A tyrosine on a helix of the target, a nuclear transport factor 2 family protein, lay amid the site covered by an antibody Fv. Hydrophobic side chains bordered it, with charged ones farther out. All structures and binding outcomes here were computational estimates, and none was measured.

Target sequence: MSESKDAVLRFYEAAASGDPDALAATVHEDFRAEAPPMLPWGGVTEGRDAVIARILPQLAANLNLETLKIASIYGEGEKVFVTLTAETLRGEPVMLGEDWTLRDGKPAAVRVYWFDPRPITDALAD

Starting Fv, numbered sequentially along each chain: VH: QVQLQQSGAELVRPGTSVKISCKASGYDFRSGRMGWVKQRPGHGLEWIGDIFLTINYINYNEKFKGKATLTADTSSSTAYMQLSSLTSEDSAVYFCATTIGGKLYWGQGTTLTVSS VL: DIQMTQSSSSFSVSLGDRTTITCKASEDISNKLAWFQQKPGNAPRLLISGASTRATGVPSRFSGSGSGKDYTLSITSLQTEDVATYYCQQHKSMRWTFGGGTKLEIK

Backbone model:
């Protein structure tokens, strides 16, 4: 389904717009996010509003979002997988994988994999 | 006011390359998405691809993969499209266009003529 | 990709009359349809978005309607400045596709 990747790209476009209502409209109300447990935002966060309120500020506080880049995106059916690169606020490179699950063409869940979480976890020791 | 200012008309020989620019103003260029559209007389409007500037992702129409290369320079708020291995089929008017609030805003167009 | 078909390539219409231009999508696009006006030598100008929402500065004689796969642009009280080619475009998919255009001429 060619629109599966569009659902995730629309999420990123809305996030960049700075419009919280536009962002909320891109995912299901029961949207759930899972991140590596060693991160400050790790584990499962249930609900769209909780994900937006908890996860996005943590990403902005730890990553230079101007450096965020999609390296690859693949979509088939109700699954989308994204690989991303970015830098921490200290300029350290990070690589992420995102496993998105759609429901009725709209994101319902994402699970995030970090290639190496130490750029974040080492900075927390400071 | 959103404005997209494209580079001027090009007359080029077959087999060469050309780079068309599109300078943006009146909105946050880094948060936008810039697309490119081909128009030949009698052939309507054909989407070439776009670049998602916030995530540095380029989405191409498969027909134009290998023909078009999209880039951008955020420090100058300028998007570029390079067309390679030019043939007479590439003679067209090319538009840049950006999506803001679900609406398309168009550049003025750049006429490319490929002539022996 | 979502195909957009405008079955008429041109119309000749008298000043002051009403005309309609149709556009068919290959699949349901959920009213995510725009209409553009283009005059020779110019960029396309947005008339209608979301199938029926008139863009700022567009005269009320332009209106859009339709749903699902089938959409219509209506022009009433036709004026000389309405001589142009009209394109539909779906914006359901980020891979933009356009109808082939309908040229409007005055008799």
């Amino acid at each position: 389904m060619s629109e599966s990747k569009d659902a995730v790209l629309r999420f990123y476009e809305a996030a960049a717009s700075g419009d919280p209502d536009a962002l909320a409209a891109t995912v299901h109300e029961d949207f759930r996010a899972e991140a590596p447990p060693m991160l400050p935002w790790g584990g499962v966060t249930e609900g769209r509003d909780a994900v937006i309120a908890r996860i996005l500020p943590q990403l902005a506080a730890n990553l230079n979002l101007e450096t965020l880049k999609i390296a690859s995106i693949y979509g088939e059916g109700e699954k989308v997988f994204v690989t991303l690169t970015a830098e921490t606020l200290r300029g350290e490179p990070v690589m992420l994988g995102e496993d998105w699950t759609l429901r009725d063409g709209k994101p319902a869940a994402v699970r995030v994999y970090w290639f190496d979480p130490r750029p974040i976890t080492d900075a927390l020791a400071d | 006011q959103v404005q997209l200012q494209q580079s001027g008309a090009e007359l080029v020989r077959p087999g060469t390359s050309v780079k068309i620019s599109c300078k943006a103003s009146g909105y946050d260029f880094r948060s936008g998405r810039m697309g490119w559209v081909k128009q030949r007389p009698g052939h309507g409007l054909e989407w070439i691809g776009d670049i998602f500037l916030t995530i540095n992702y380029i989405n191409y129409n498969e027909k134009f993969k290998g023909k078009a290369t999209l880039t951008a320079d955020t420090s100058s708020s300028t998007a570029y499209m390079q067309l390679s291995s030019l043939t007479s089929e590439d003679s067209a008017v090319y538009f840049c266009a950006t999506t803001i609030g679900g609406k398309l805003y168009w550049g003025q167009g750049t006429t490319l003529t490929v002539s022996s | 990709d979502i195909q957009m078909t405008q079955s008429s390539s041109s119309f000749s219409v008298s000043l002051g009359d009403r005309t309609t231009i149709t556009c068919k999508a290959s699949e349901d696009i959920s009213n995510k349809l725009a209409w553009f006006q283009q005059k020779p030598g110019n960029a396309p100008r947005l008339l209608i978005s979301g199938a029926s929402t008139r863009a700022t500065g567009v005269p009320s004689r332009f209106s859009g309607s339709g749903s699902g796969k089938d959409y219509t642009l209506s022009i009433t009280s036709l004026q000389t400045e309405d001589v142009a080619t009209y394109y539909c475009q779906q914006h359901k998919s980020m891979r933009w596709t356009f109808g082939g255009g309908t040229k409007l001429e005055i008799k």

The first step changed light-chain Met94 to Phe in CDR-L3. The methionine had rested against target Asp6, Leu9 and Arg10, with its backbone hydrogen-bonded to Asp6. The predicted effect was strongly negative. No reliable pose emerged, but a rigid ring may have fitted poorly where a flexible chain had followed the helix.

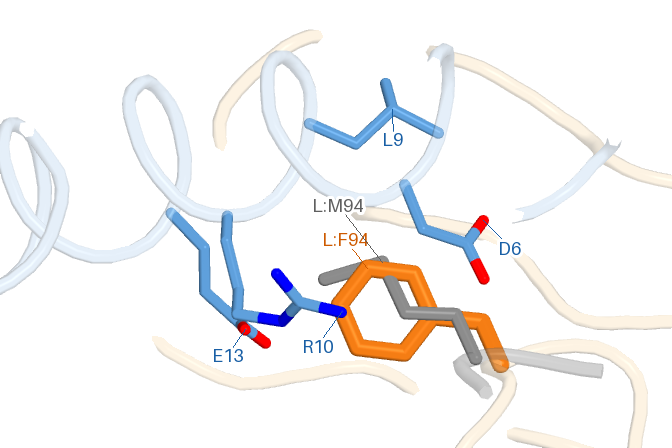
Light-chain Met94 to Phe, with the old side chain gray, the new one orange, and target Asp6, Leu9, Arg10 and Glu13 blue. In every panel, a dashed line is a polar contact in that particular model; only those that persist from model to model count as bonds in the text.

The second step changed heavy-chain Ile55 to Ala in CDR-H2. The isoleucine had touched target Tyr12 and Ile70 and shared a backbone hydrogen bond with Ile70. This edit was predicted to be highly deleterious, and the Fv could not be placed with confidence. Since alanine can make the same backbone bond, lost hydrophobic packing was the likelier cause.

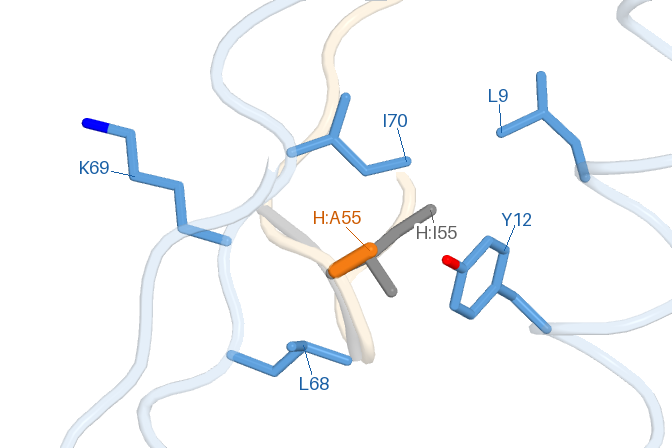
Heavy-chain Ile55 to Ala, beside target Tyr12, Leu68 and Ile70.

Next came heavy-chain Asn56 to Glu. The asparagine had hydrogen-bonded to the backbone of target Leu68 and leaned on Lys69. The predicted effect was large and negative, leaving no trustworthy pose. Glutamate might seem a natural partner for the lysine, but it was perhaps too long to sit this close to the target backbone.

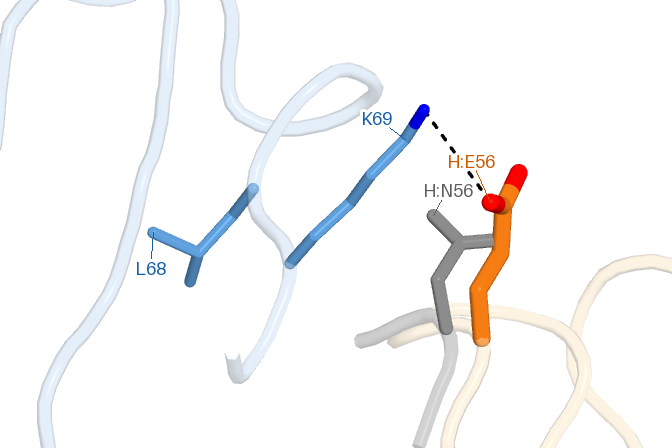
Heavy-chain Asn56 to Glu, near target Leu68 and Lys69.

The fourth step paired heavy-chain Arg33 to Leu, in CDR-H1, with heavy-chain Asn56 to Ser. The arginine had formed a salt bridge with target Glu13, while the asparagine had met Leu68 and Lys69. Together they were predicted to be severely deleterious, and the pose was uncertain. Losing the salt bridge was a plausible cause, though this step could not separate the edits.

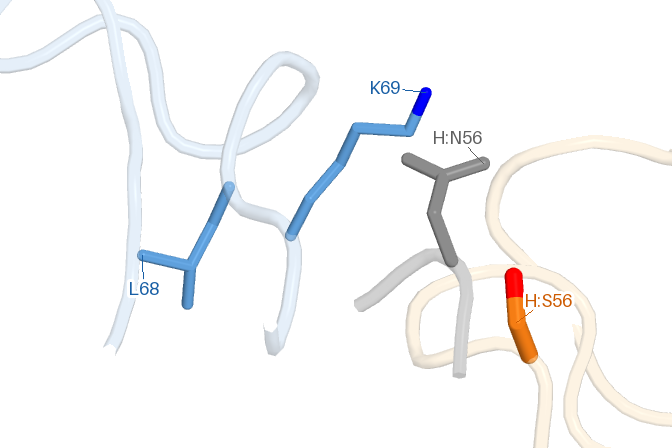
Heavy-chain Asn56 to Ser, near target Leu68 and Lys69.

The fifth step changed heavy-chain Tyr57 to Thr. This CDR-H2 ring had spanned target Leu9 on the helix and Ile70 and Ile73 on a strand. The prediction was sharply negative, with no dependable pose. Threonine was probably too short to cover that hydrophobic patch. The starting Fv remained the working design.

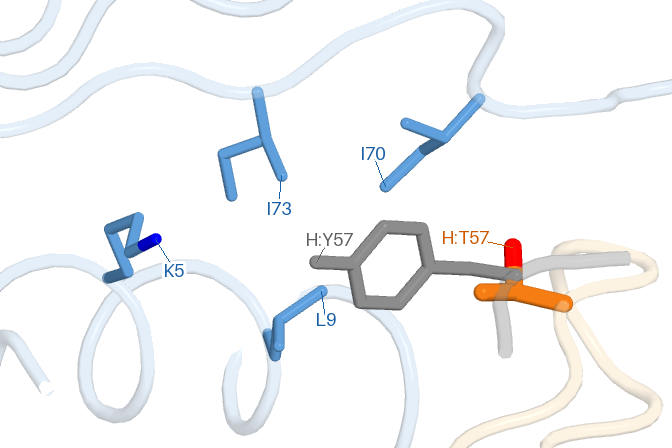
Heavy-chain Tyr57 to Thr, with target Leu9, Ile70 and Ile73.

The sixth step combined heavy-chain Ile55 to Val with heavy-chain Gly101 to Lys. The isoleucine had lain against target Tyr12 and Ile70, whereas the glycine, in CDR-H3, had no consistent target contact. The predicted effect was strongly positive, and both edits entered the working design.

Valine kept the isoleucine's contacts, including the backbone bond, and added target Leu68. The lysine found no steady partner, and heavy-chain Arg30 traded its salt bridge with target Glu66 for packing against it. A slightly smaller branched side chain may have seated the loop better, but neither edit could be credited alone.

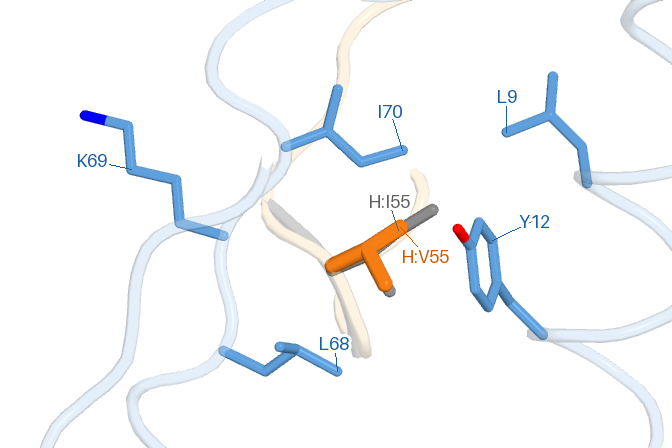
Heavy-chain Ile55 to Val, beside target Tyr12, Leu68 and Ile70.

The seventh step changed heavy-chain Thr54 to Phe, at a CDR-H2 position that had touched target Ala16. The edit was predicted to be beneficial and was carried forward. The ring retained Ala16 and reached target Leu68, probably burying more hydrophobic surface between the helix and the neighbouring loop.

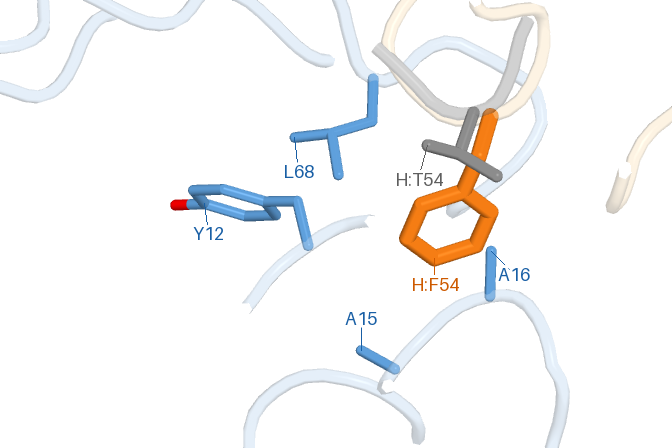
Heavy-chain Thr54 to Phe, with target Tyr12, Ala16 and Leu68.

Light-chain Met94 to Leu followed, replacing the residue nestled against target Asp6, Leu9 and Arg10. It was predicted to be neutral, so methionine stayed. Leucine reproduced the packing and the backbone bond, and light-chain Lys92 gained a salt bridge to target Glu3 without evident benefit. This position apparently accepted aliphatic side chains more readily than a ring.

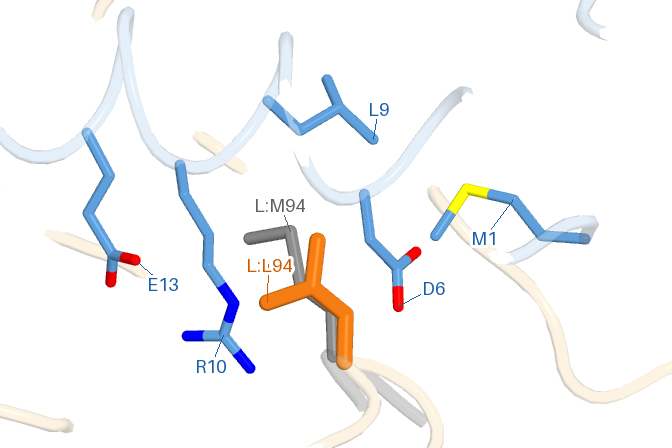
Light-chain Met94 to Leu, against target Asp6, Leu9 and Arg10.

The ninth step changed heavy-chain Arg30 to Asn in CDR-H1. In the working design, the arginine had hydrogen-bonded to the backbones of target Leu65 and Glu66 and lain along Glu66. The predicted effect was negative, and the edit was dropped. Asparagine made no lasting contact, presumably for lack of reach, although heavy-chain Phe54 picked up target Tyr12.

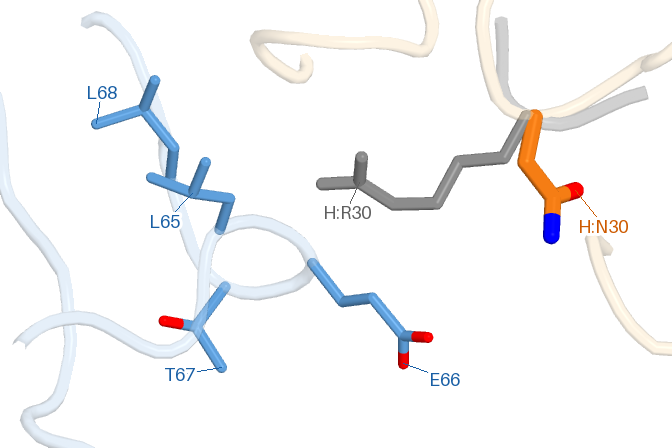
Heavy-chain Arg30 to Asn, near target Leu65 and Glu66.

The tenth step changed heavy-chain Phe52 to Leu in CDR-H2. The ring, originally against target Leu9, by then touched Tyr12, Glu13 and Ala16. Predicted to be beneficial, the edit joined the working design. Leucine kept Tyr12 and Glu13, and heavy-chain Phe54 gained Tyr12, while light-chain Ser93 lost its hydrogen bond to target Asp6. The smaller residue may have let the neighbouring ring settle.

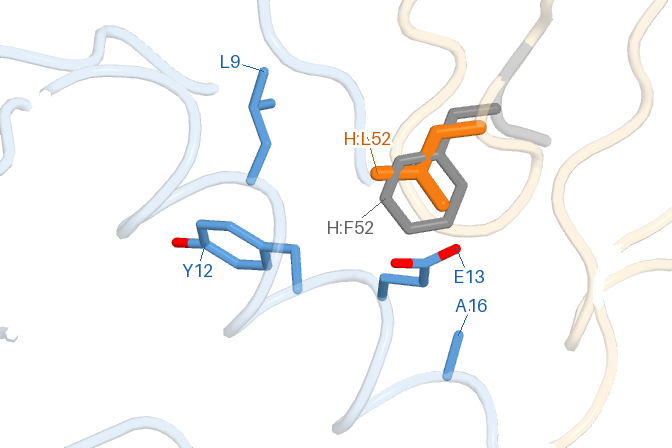
Heavy-chain Phe52 to Leu, with target Leu9, Tyr12, Glu13 and Ala16.

The eleventh step changed heavy-chain Asn56 to Asp, where the asparagine by then contacted only target Lys69. The predicted effect was neutral, and asparagine was retained. Aspartate made the same contact. This suggested that glutamate's trouble had been length more than charge, although the surrounding loop had changed since.

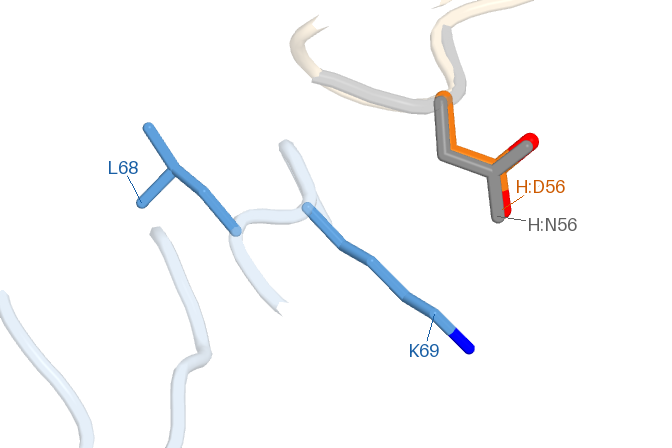
Heavy-chain Asn56 to Asp, near target Leu68 and Lys69.

The twelfth step joined heavy-chain Leu52 to Tyr with heavy-chain Val55 to Ile. The leucine had touched target Tyr12 and Glu13, and the valine Tyr12, Leu68 and Ile70. The pair was predicted to be strongly deleterious and was discarded.

The new tyrosine met target Leu9 instead, and isoleucine added Leu84. Other contacts appeared too, but hydrogen bonds from heavy-chain Arg30 to target Leu65 and from light-chain His91 to target Arg10 vanished. The combined bulk may have shifted the Fv, with each edit's share unknown.

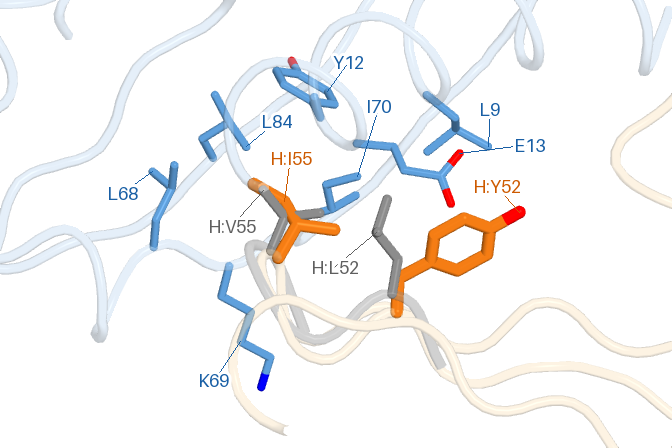
Heavy-chain Leu52 to Tyr and Val55 to Ile, among target Leu9, Tyr12, Glu13, Ile70 and Leu84.

Heavy-chain Arg33 to Leu was then tried alone. The arginine had bridged to target Glu13 while sitting near the like charge of target Arg10. A large negative effect was predicted, so arginine stayed. Leucine only grazed Glu13, and light-chain Met94 shifted its packing from target Asp6 to Glu13. The salt bridge seemingly outweighed any repulsion, and its loss could also have accounted for the fourth step.

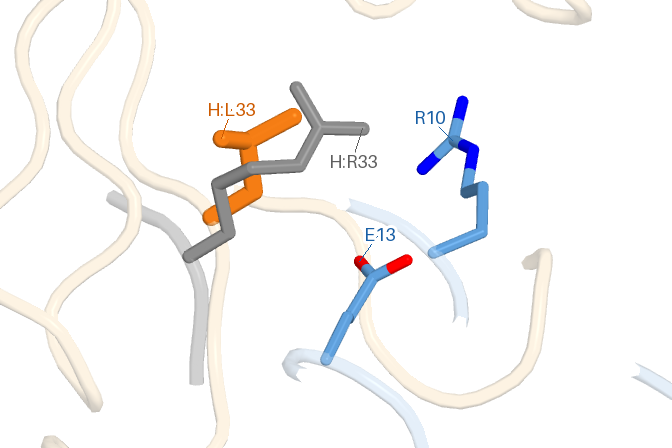
Heavy-chain Arg33 to Leu, facing target Arg10 and Glu13.

The fourteenth step combined heavy-chain Arg30 to Thr with light-chain His91 to Tyr. The arginine had engaged target Leu65 and Glu66, and the histidine's backbone had hydrogen-bonded to target Arg10. The predicted effect was negative, and neither edit was kept. Threonine merely brushed target Ala16, and tyrosine held no stable contact, so either loss could have mattered.

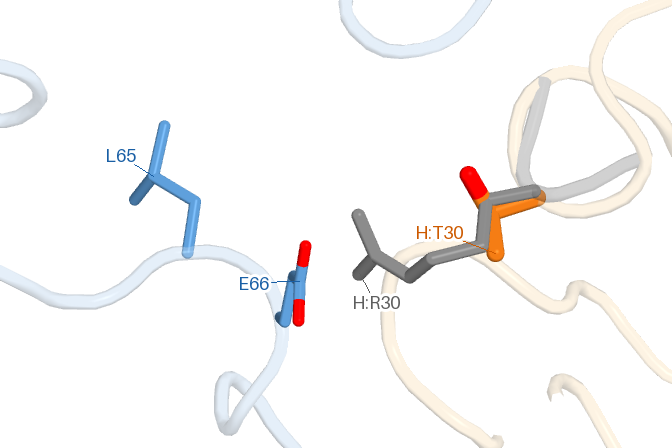
Heavy-chain Arg30 to Thr, near target Leu65 and Glu66.

The best design overall carried four heavy-chain edits: Phe52 to Leu, Thr54 to Phe, Ile55 to Val and Gly101 to Lys. Their predicted effect relative to the start was strongly positive, and the interface was modelled with confidence.

Final Fv: VH: QVQLQQSGAELVRPGTSVKISCKASGYDFRSGRMGWVKQRPGHGLEWIGDILLFVNYINYNEKFKGKATLTADTSSSTAYMQLSSLTSEDSAVYFCATTIKGKLYWGQGTTLTVSS VL: DIQMTQSSSSFSVSLGDRTTITCKASEDISNKLAWFQQKPGNAPRLLISGASTRATGVPSRFSGSGSGKDYTLSITSLQTEDVATYYCQQHKSMRWTFGGGTKLEIK

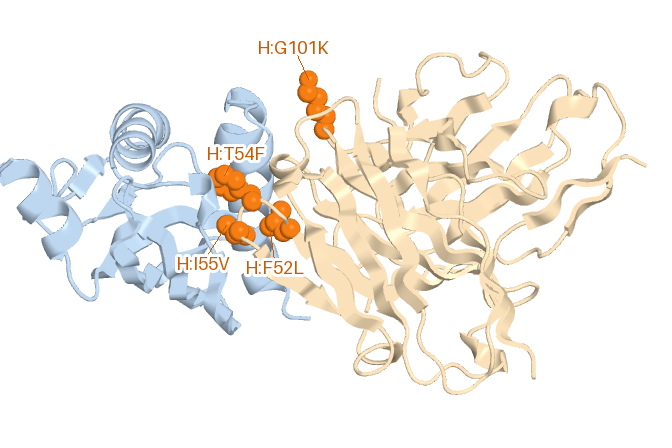
The final complex, with the target pale blue, the Fv pale orange and side chains that differ from the start as orange spheres.

The predictions favored a closely fitted hydrophobic CDR-H2 around target Tyr12, Leu68 and Ile70. On the heavy chain, that meant leucine at 52, aromatic rings at 54 and 57, a compact branched residue at 55 with its backbone bonded to Ile70, and asparagine or aspartate at 56. Around this core, they favored heavy-chain Arg33 for target Glu13, the long heavy-chain Arg30 for target Leu65 and Glu66, and methionine or leucine at light-chain 94, with the CDR-L3 backbone holding target Asp6 and Arg10. They disfavored shortening heavy-chain 30, 33 or 57, alanine at 55, glutamate at 56, enlarging 52 and 55 together, and phenylalanine at light-chain 94.